# Mutating an antibody against a CENP-V/GFA domain protein

The surface this antibody covers is a patchwork of polar loop, exposed strands and a short stretch of helix. It belongs to a CENP-V/GFA domain-containing protein from Nostocaceae, and the sequence shown may be just one domain of it.

Target: MHSQHFPLRGGCHCGNLKLIFNSTKTPNQLAVRTCACSFCRKHGTRSTSDPNGNLQIQMMNPEQVIRYRFGMYTADFLICGGCGVYVAALMQPETQQSFATINVNALDCAHLVSQDSITVDYDGETMRSRQERRLRAWTPVVSISK

Starting antibody Fv: VH: QVQLQQPGTDLVKPGASVKLSCKASGYTDELGRYHWVKQRPGQGLEWIGNIRRYDGKTNQNEKFKNKATLTVDKSSSTAYMHLSSLTSEDSAVYYCAIANYRDRYWGQGTTLTVSS VL: DIVMTQSQKFMSTSVGDRVSVTCKASQNVDKFLAWYQQKPGQSPKALIYSATNRHSGVPDRFTGSGSGTDFTLTISDVQSEDLTEYFCEQYYSAPITFGGGTKLEIK

Modelled complex:
């Protein structure tokens, strides 16, 4: 079975962070999650991912990218230091792969993404269970490049 | 094209320390980790640990916690593994590798011999 | 630690045959499994990542399958250069662990 990929582009406002989300799903088929944590609430963000797709990240000026961490410090929340836009959360497991969940608002096609979302509250997860969930649900990151 | 350069051999005395190097060329991905793997003659592979290229954060096999120390010099794209208090058990081929989601690049290995 | 078991240490085959090398994980590793080939005196060569994906430049005769705990590397139309050693690696969780290896020999 060959999966069709749909390249969904996005990034921050000033162009420093750019995304190519190669999804196996169209925008209206993407599963959307709304996280109850205070970071996600303060940003008003919704998250999506595709474990069968992949993500490319470009950083035109990596020194102007904030890698914000909080709580158990299990992910880097990538925020443009110039324009302040949060684009994706990045997890780098102890092994050799990286995974991300994507802020829907950072996608150019955000207006086409389903308005239905699953409200999630991950408070109380162990570090191990959080990593295992993300390994199954998040999008493999194939590159971060200039 | 990506290449990992390791010294071919090193001969050291018991009780000494050694610092093995692994120089990467042609590799620019921020996601890469340098892995170190031990292979004793006629035996399988043992993972020693890895180190992230961009910030030097390490993950080590507990078995090697007091034996190996991993560092990286990002400006020269070189990873280092310091092995201390060497014994004959440390005689092996030591590989470095860079791995990410899709890429697997291996050095040719350094043969370390610990002999009186 | 997740133990990776390759129950066959040696397997006899002939050029042109189809052979399957198996690898069993002691715990679920999902699809985070790689296959390597290693010739005597050489470093490992990556064949398969994510259980089923061939690395660039790997011939189509190498096929990976399985998920969870049971994994198979299948070599169709075995060539003389394939008569060497193969091992699996789980990279689901640290420490990364390897199978003990399976050596293909001429029948």
């Amino acid at each position: 079975m060959h999966s069709q990929h749909f390249p969904l582009r996005g990034g921050c406002h000033c162009g420093n962070l750019k995304l190519i989300f190669n999804s196996t799903k169209t925008p209206n088929q993407l599963a959307v999650r709304t996280c109850a944590c205070s970071f996600c609430r303060k940003h008003g963000t919704r998250s999506t991912s595709d474990p069968n797709g992949n993500l490319q990240i470009q950083m035109m000026n990596p020194e102007q990218v904030i890698r914000y961490r909080f709580g158990m410090y299990t992910a880097d929340f990538l925020i443009c230091g110039g324009c302040g836009v949060y684009v994706a959360a990045l997890m780098q497991p102890e092994t050799q792969q990286s995974f991300a969940t994507i802020n829907v608002n950072a996608l150019d096609c955000a207006h086409l993404v389903s308005q239905d979302s699953i409200t999630v509250d991950y408070d109380g997860e162990t570090m191990r269970s959080r990593q295992e969930r993300r390994l199954r649900a998040w999008t493999p990151v194939v590159s971060i490049s200039k | 094209q990506v290449q990992l350069q390791q010294p071919g051999t090193d001969l050291v005395k018991p009780g000494a320390s050694v610092k093995l190097s692994c120089k990467a060329s042609g590799y620019t991905d921020e996601l890469g980790r340098y892995h170190w793997v031990k292979q004793r003659p006629g035996q399988g592979l043992e993972w020693i640990g890895n180190i992230r290229r961009y910030d030097g954060k390490t993950n080590q096999n507990e078995k090697f916690k007091n034996k190996a120390t991993l560092t990286v010099d990002k400006s020269s794209s070189t990873a280092y593994m310091h092995l201390s208090s060497l014994t004959s058990e440390d005689s092996a081929v030591y590989y470095c590798a860079i791995a990410n989601y899709r890429d697997r690049y291996w050095g040719q290995g350094t043969t370390l011999t610990v002999s009186s | 630690d997740i133990v990776m078991t390759q129950s066959q240490k040696f397997m006899s085959t002939s050029v042109g045959d189809r052979v399957s090398v198996t690898c069993k994980a002691s715990q679920n590793v999902d699809k985070f499994l790689a296959w390597y080939q290693q010739k005597p005196g050489q470093s490992p060569k990556a064949l398969i990542y994510s259980a089923t994906n061939r690395h660039s430049g790997v011939p189509d005769r190498f096929t990976g399958s399985g998920s969870g705990t049971d994994f198979t590397l299948t070599i169709s139309d075995v060539q003389s250069e394939d008569l060497t050693e193969y091992f699996c690696e789980q990279y689901y969780s640290a420490p990364i662990t390897f199978g003990g290896g399976t050596k293909l020999e001429i029948k």

Nothing here is measured in a lab: the structures are predicted, and every outcome is a computed judgement of the modelled interface.

Antibody residues are marked HC (heavy chain) or LC (light chain) and numbered sequentially along each chain. Unmarked residues are the target's. Each design is made from, and compared with, the baseline: the best design so far, initially the starting Fv.

## LC Y91S

Problem: What happens when LC Y91S puts a small polar side chain in CDR-L3?

Solution: The design ranks worse. The tyrosine lies against the target's loop at T95, Q96 and Q97, and makes a backbone hydrogen bond with T95. Serine keeps that bond and adds one with Q96, but loses the packing, while HC R33 loses its bond to P93. An extra hydrogen bond apparently cannot replace the ring.

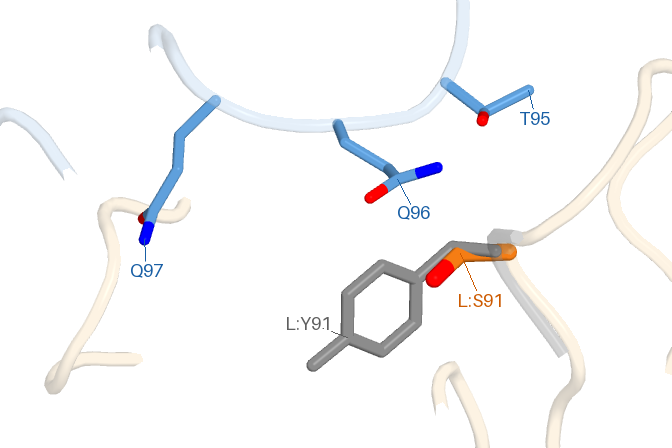
LC Y91S beside T95, Q96 and Q97, with the old side chain gray, the new one orange and target residues blue. These views use one predicted model apiece and draw its polar contacts as dashes; the text goes by what most predictions agree on, which may be fewer bonds.

## LC F32G

Problem: How does LC F32G, which removes a CDR-L1 side chain, fare?

Solution: It ranks far worse. The phenylalanine rests on F99 in a strand and L135 in a helix. With glycine, the antibody cannot be placed reliably, plausibly because this hydrophobic patch loses its partner.

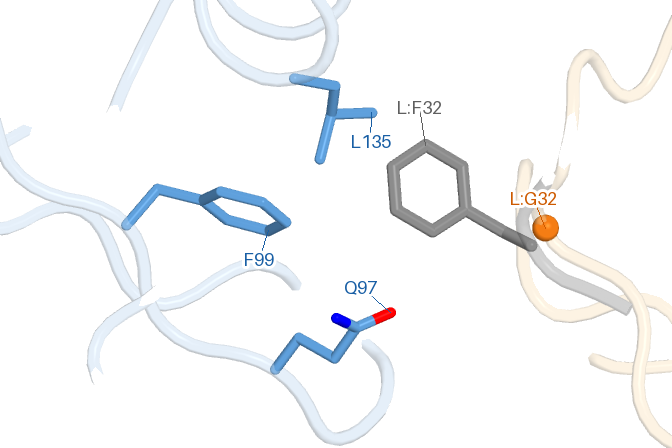
LC F32G, laid onto the baseline pose, near Q97, F99 and L135.

## HC Y101F and LC F32T

Problem: What comes of combining HC Y101F with LC F32T?

Solution: The pair ranks worse. HC Y101, in CDR-H3, touches Q97, P140 and V142 and bonds backbone to backbone with Q96. Phenylalanine drops only its hydroxyl, whereas threonine removes the LC F32 ring from F99 and L135. The lost ring is the likelier cause, but the new pose is uncertain and neither mutation is tested alone.

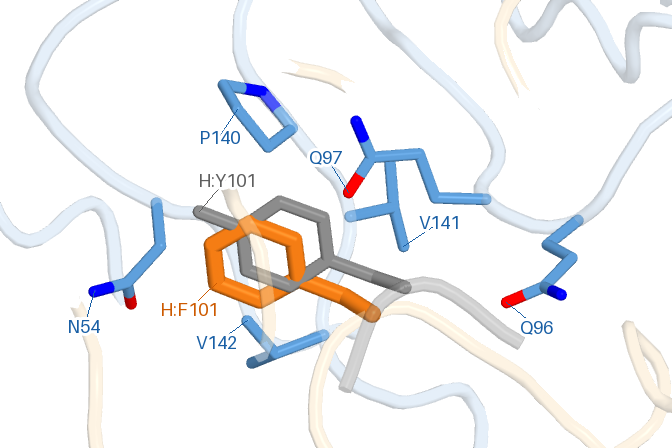
HC Y101F with Q96, Q97, P140 and V142 among the surrounding target residues.

## HC H35Y and HC R104Y

Problem: What do two new tyrosines, HC H35Y and HC R104Y, do?

Solution: They rank far worse. Both original side chains touch Q96, and the mutant has no dependable pose. The rings may crowd that glutamine, though either mutation could be responsible.

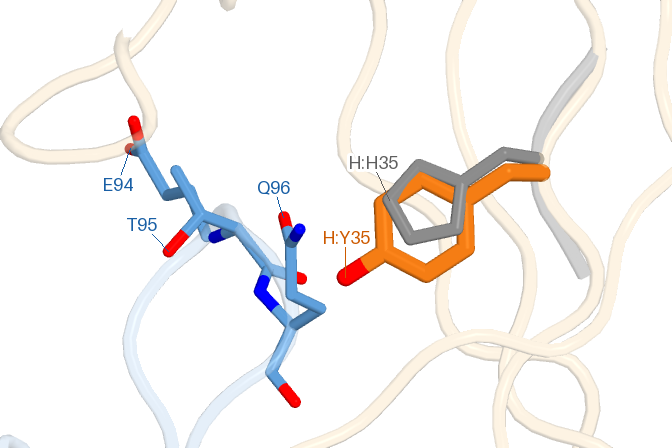
HC H35Y, overlaid on the baseline pose, near E94, T95 and Q96.

## HC L31V and LC F32S

Problem: How does HC L31V perform together with LC F32S?

Solution: This design ranks far worse. Valine shortens the CDR-H1 leucine that meets I144, and serine takes away the ring covering F99 and L135. No trustworthy pose emerges. Every replacement of LC F32 accompanies a drop, although HC L31V may contribute here.

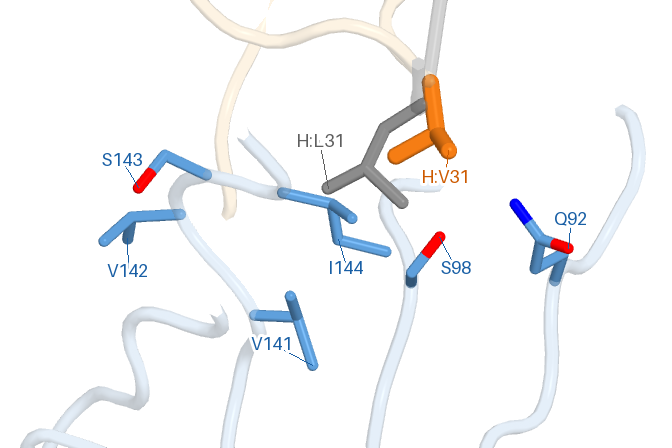
HC L31V near S98 and the stretch from V141 to I144.

## HC D29Y and HC N100G

Problem: What is the effect of HC D29Y plus HC N100G?

Solution: The result ranks far worse. HC D29 only grazes V142, S143 and I144, and HC N100 only brushes Q96 and Q97. Such faint contacts do not explain why the pose becomes unreliable. Altered CDR loop shapes are one possibility.

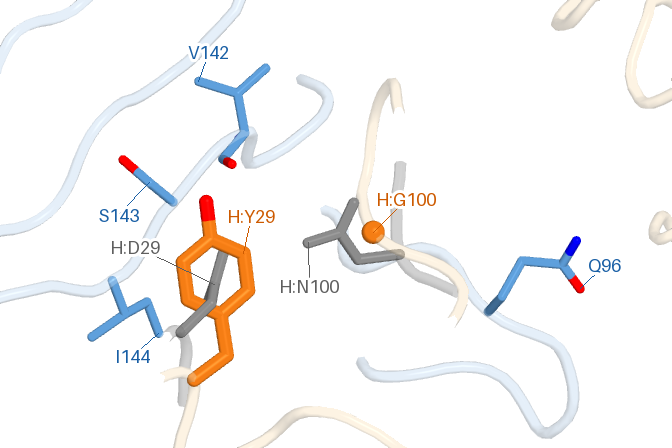
HC D29Y and HC N100G, laid onto the baseline pose, with Q96, V142, S143 and I144.

## LC Y91G

Problem: Where does glycine in CDR-L3, LC Y91G, leave the design?

Solution: It ranks far worse, with no settled placement. Like serine, glycine gives up the ring against T95, Q96 and Q97. It also loosens the backbone, which may explain the larger drop.

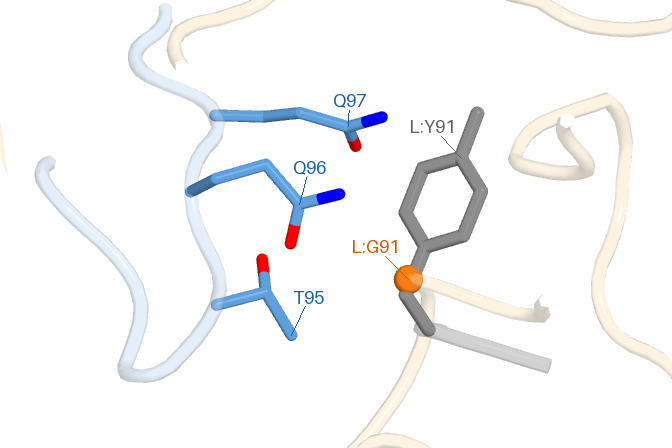
LC Y91G beside T95, Q96 and Q97.

## HC L31F and HC R104Y

Problem: How do the aromatic mutations HC L31F and HC R104Y fare together?

Solution: The combination ranks far worse. The leucine touches I144 and the arginine touches Q96, but the mutant's contacts are too uncertain to read. Both designs containing HC R104Y fall sharply, which casts suspicion on it without isolating it.

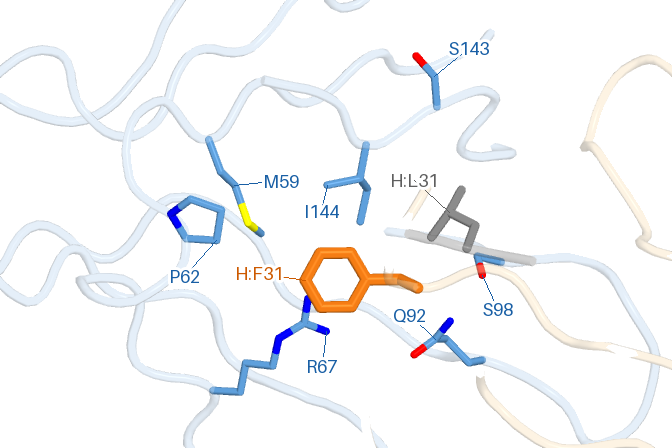
HC L31F, overlaid on the baseline pose, with neighbours including S98, S143 and I144.

## HC R33E

Problem: What follows from reversing a CDR-H1 charge with HC R33E?

Solution: The design ranks far worse, and its pose is unreliable. Arginine hydrogen-bonds to the backbone of P93 and T95. Glutamate cannot donate hydrogen bonds to backbone carbonyls, and nearby E94 may repel it.

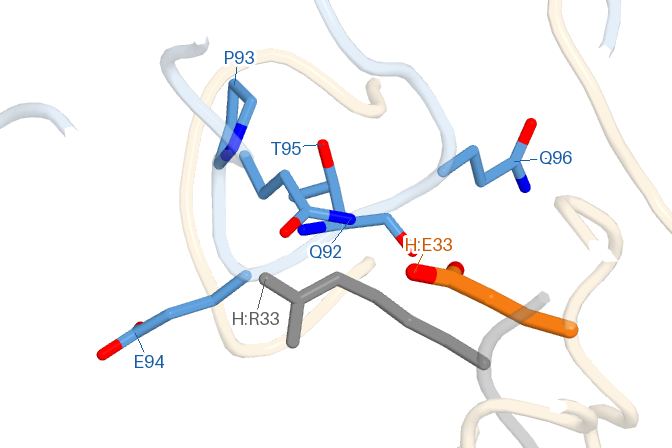
HC R33E next to the loop from Q92 to Q96.

## HC D55V

Problem: What does the hydrophobic swap HC D55V do in CDR-H2?

Solution: It ranks far worse and leaves the placement in doubt. The aspartate has no consistent target contact in this baseline, so contacts offer no explanation. Its charge may complement nearby R69, or it may help shape its own loop.

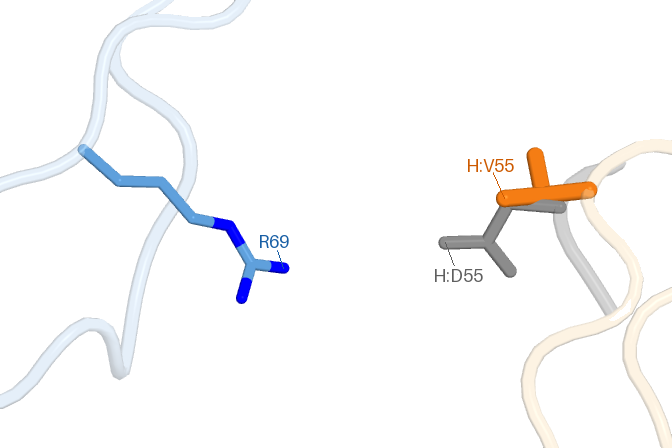
HC D55V near R69.

## HC R33Y

Problem: How does an aromatic ring, HC R33Y, compare with the arginine?

Solution: It ranks better and becomes the baseline. Tyrosine keeps a hydrogen bond to the P93 backbone and lays its ring against Q92, E94 and Q96. The arginine's bond to T95 goes, as does the bond from HC N59 to E94. This loop seems to favor a hydrogen bond donor that also offers a broad, flat face.

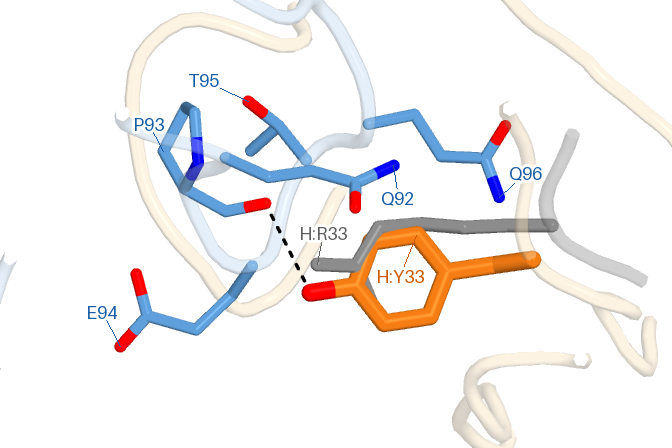
HC R33Y alongside Q92, P93, E94, T95 and Q96.

## HC G32F

Problem: What changes when HC G32F adds a large side chain next door?

Solution: The design ranks about the same, so the mutation is not kept. Glycine only skims Q92, and phenylalanine finds no lasting partner. HC D29 gains a hydrogen bond to the I144 backbone, but HC Y33 loses its bond to P93 and its contact with Q96. These shifts may cancel out.

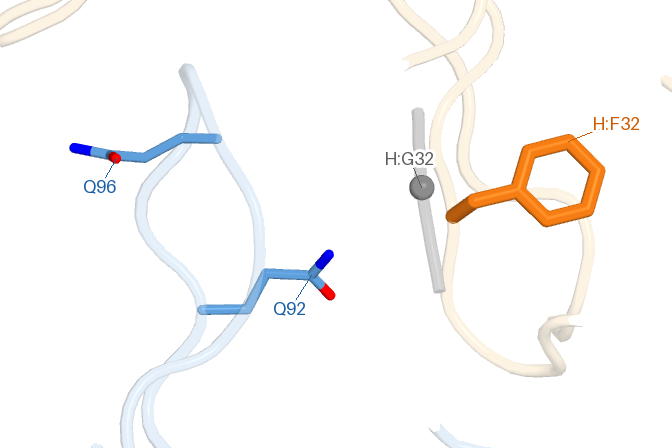
HC G32F near Q92 and Q96.

## HC E30L

Problem: What happens when HC E30L exchanges an acid for leucine in CDR-H1?

Solution: This design ranks far better and is the new baseline. In the preceding baseline, the glutamate forms a salt bridge with R67. Leucine instead settles against P62 and I144 and bonds backbone to backbone with I144.

Its neighbours gain too: HC D29 bonds to the I144 backbone, HC L31 reaches S98, and HC Y33 bonds to the Q97 backbone. A nonpolar side chain probably seats the whole loop better than the salt bridge does.

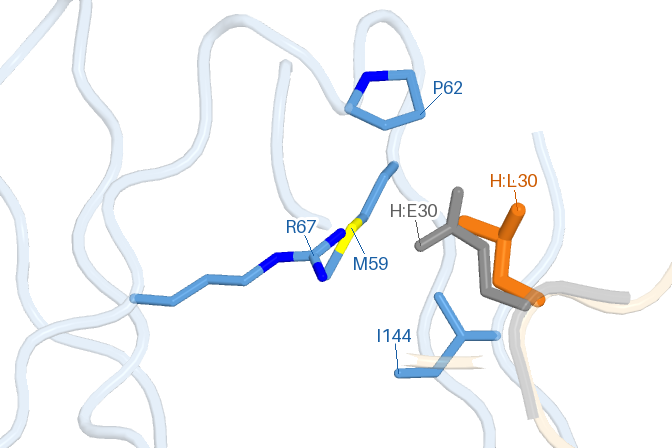
HC E30L among M59, P62, R67 and I144.

## HC Y33H and LC Y91H

Problem: How do two histidines, HC Y33H and LC Y91H, perform in place of tyrosines?

Solution: They rank far worse. HC Y33 now bonds to the backbone of P93 and Q97 and lies along T95 to Q97, whereas histidine retains only contact with Q96. LC H91 keeps the tyrosine's contacts and adds hydrogen bonds to Q96 and Q97. Elsewhere, HC Y54 loses its backbone bond with R67 and its contact with L90. The losses point toward HC Y33H, though the two mutations are not separated.

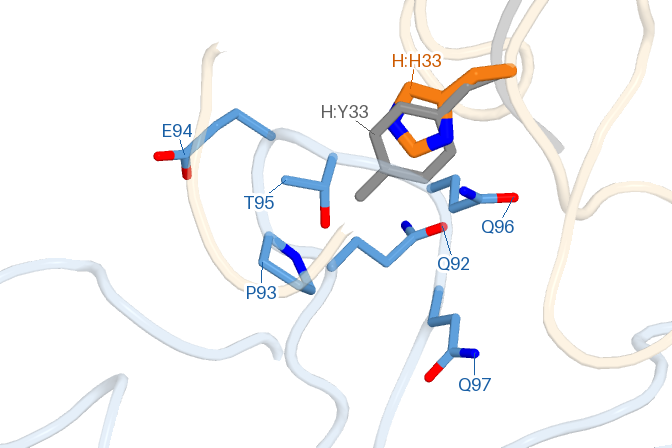
HC Y33H beside the loop from Q92 to Q97.

## HC Y33K

Problem: What does returning a positive charge through HC Y33K do?

Solution: Lysine ranks worse. It hydrogen-bonds to the backbone of P93 and Q96 but lacks the ring's packing along T95 to Q97. HC L31 also loses S98 and S143, and HC N50 loses its bond to T95. As with arginine, donating hydrogen bonds seems to do only part of the job.

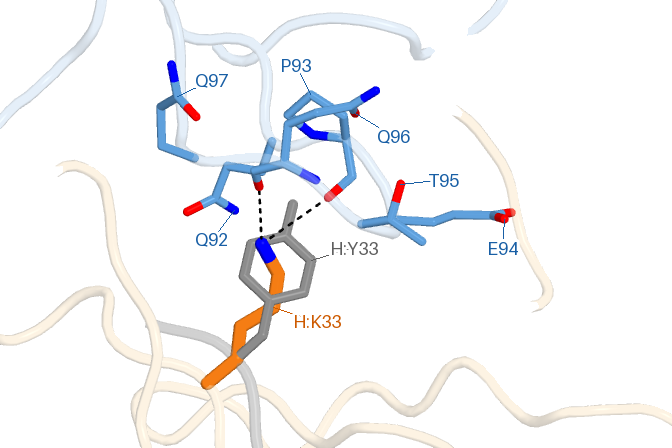
HC Y33K with target residues Q92 through Q97.

## HC Y54W and LC D30N

Problem: What results from pairing HC Y54W with LC D30N?

Solution: The pair ranks better, and both mutations enter the baseline. In CDR-H2, the tyrosine contacts R67, L90, Q92 and I144. Tryptophan keeps these and extends to M59 and L78. It preserves the hydrogen bond to D76 and the backbone bond with R67, but loses the tyrosine's other bond to R67.

LC residue 30 only brushes R136, before and after. Fuller coverage of the hydrophobic strand residues is the likelier source of the gain, but neither mutation is tested alone.

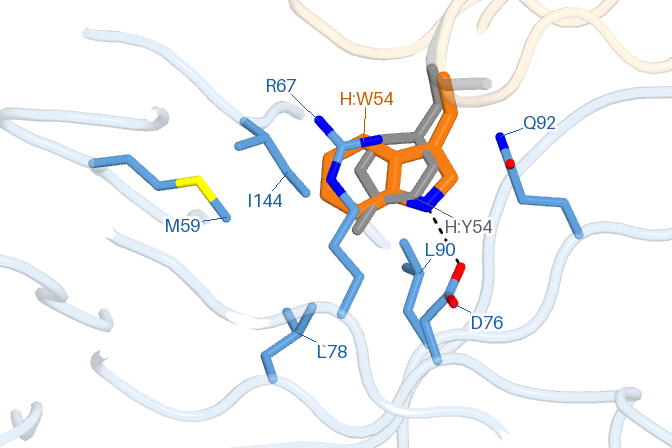
HC Y54W among M59, R67, D76, L78, L90, Q92 and I144.

## HC D55W

Problem: How does a second CDR-H2 tryptophan, HC D55W, fare?

Solution: It ranks far worse. In this baseline the aspartate forms a salt bridge with R69. Tryptophan trades that for contact with R67 and Q92, while HC W54 loses its bonds with R67 and D76, and HC K57 comes close to the like-charged R69. Together with the valine result, this suggests that aspartate serves local charge balance or loop shape.

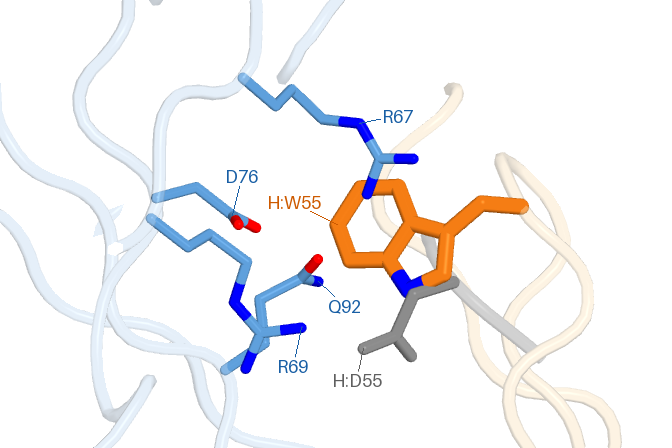
HC D55W near R67, R69, D76 and Q92.

## The best design

The best design carries HC E30L, HC R33Y, HC Y54W and LC D30N. It ranks far better than the start, and its interface is predicted with confidence.

Sequence: VH: QVQLQQPGTDLVKPGASVKLSCKASGYTDLLGYYHWVKQRPGQGLEWIGNIRRWDGKTNQNEKFKNKATLTVDKSSSTAYMHLSSLTSEDSAVYYCAIANYRDRYWGQGTTLTVSS VL: DIVMTQSQKFMSTSVGDRVSVTCKASQNVNKFLAWYQQKPGQSPKALIYSATNRHSGVPDRFTGSGSGTDFTLTISDVQSEDLTEYFCEQYYSAPITFGGGTKLEIK

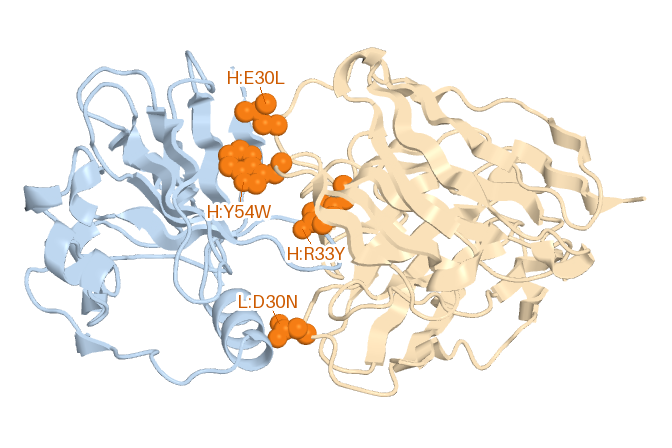
The whole final complex, with the target pale blue, the antibody pale orange and side chains that differ from the start as orange spheres.

## What this target wants from a binder

The predictions favor large rings on the Q92 to Q97 loop. Tyrosine at HC 33 combines packing with hydrogen bonds to the target backbone, and tyrosine at LC 91 covers Q96 and Q97.

On the hydrophobic patches, they favor leucine at HC 30 against P62 and I144, and phenylalanine at LC 32 against F99 and L135. Tryptophan at HC 54 appears to suit M59, L78 and L90 while bonding to D76, although it is tested only alongside LC D30N. Aspartate is preferred at HC 55, opposite R69.

The predictions argue against shrinking LC F32 or LC Y91, putting a charge at HC 33, or making HC 55 hydrophobic. Tyrosines at HC 35 and HC 104 are suspect, though only from paired mutations. Added bulk seems to help where it meets a matching surface and leaves the neighbouring hydrogen bonds in place.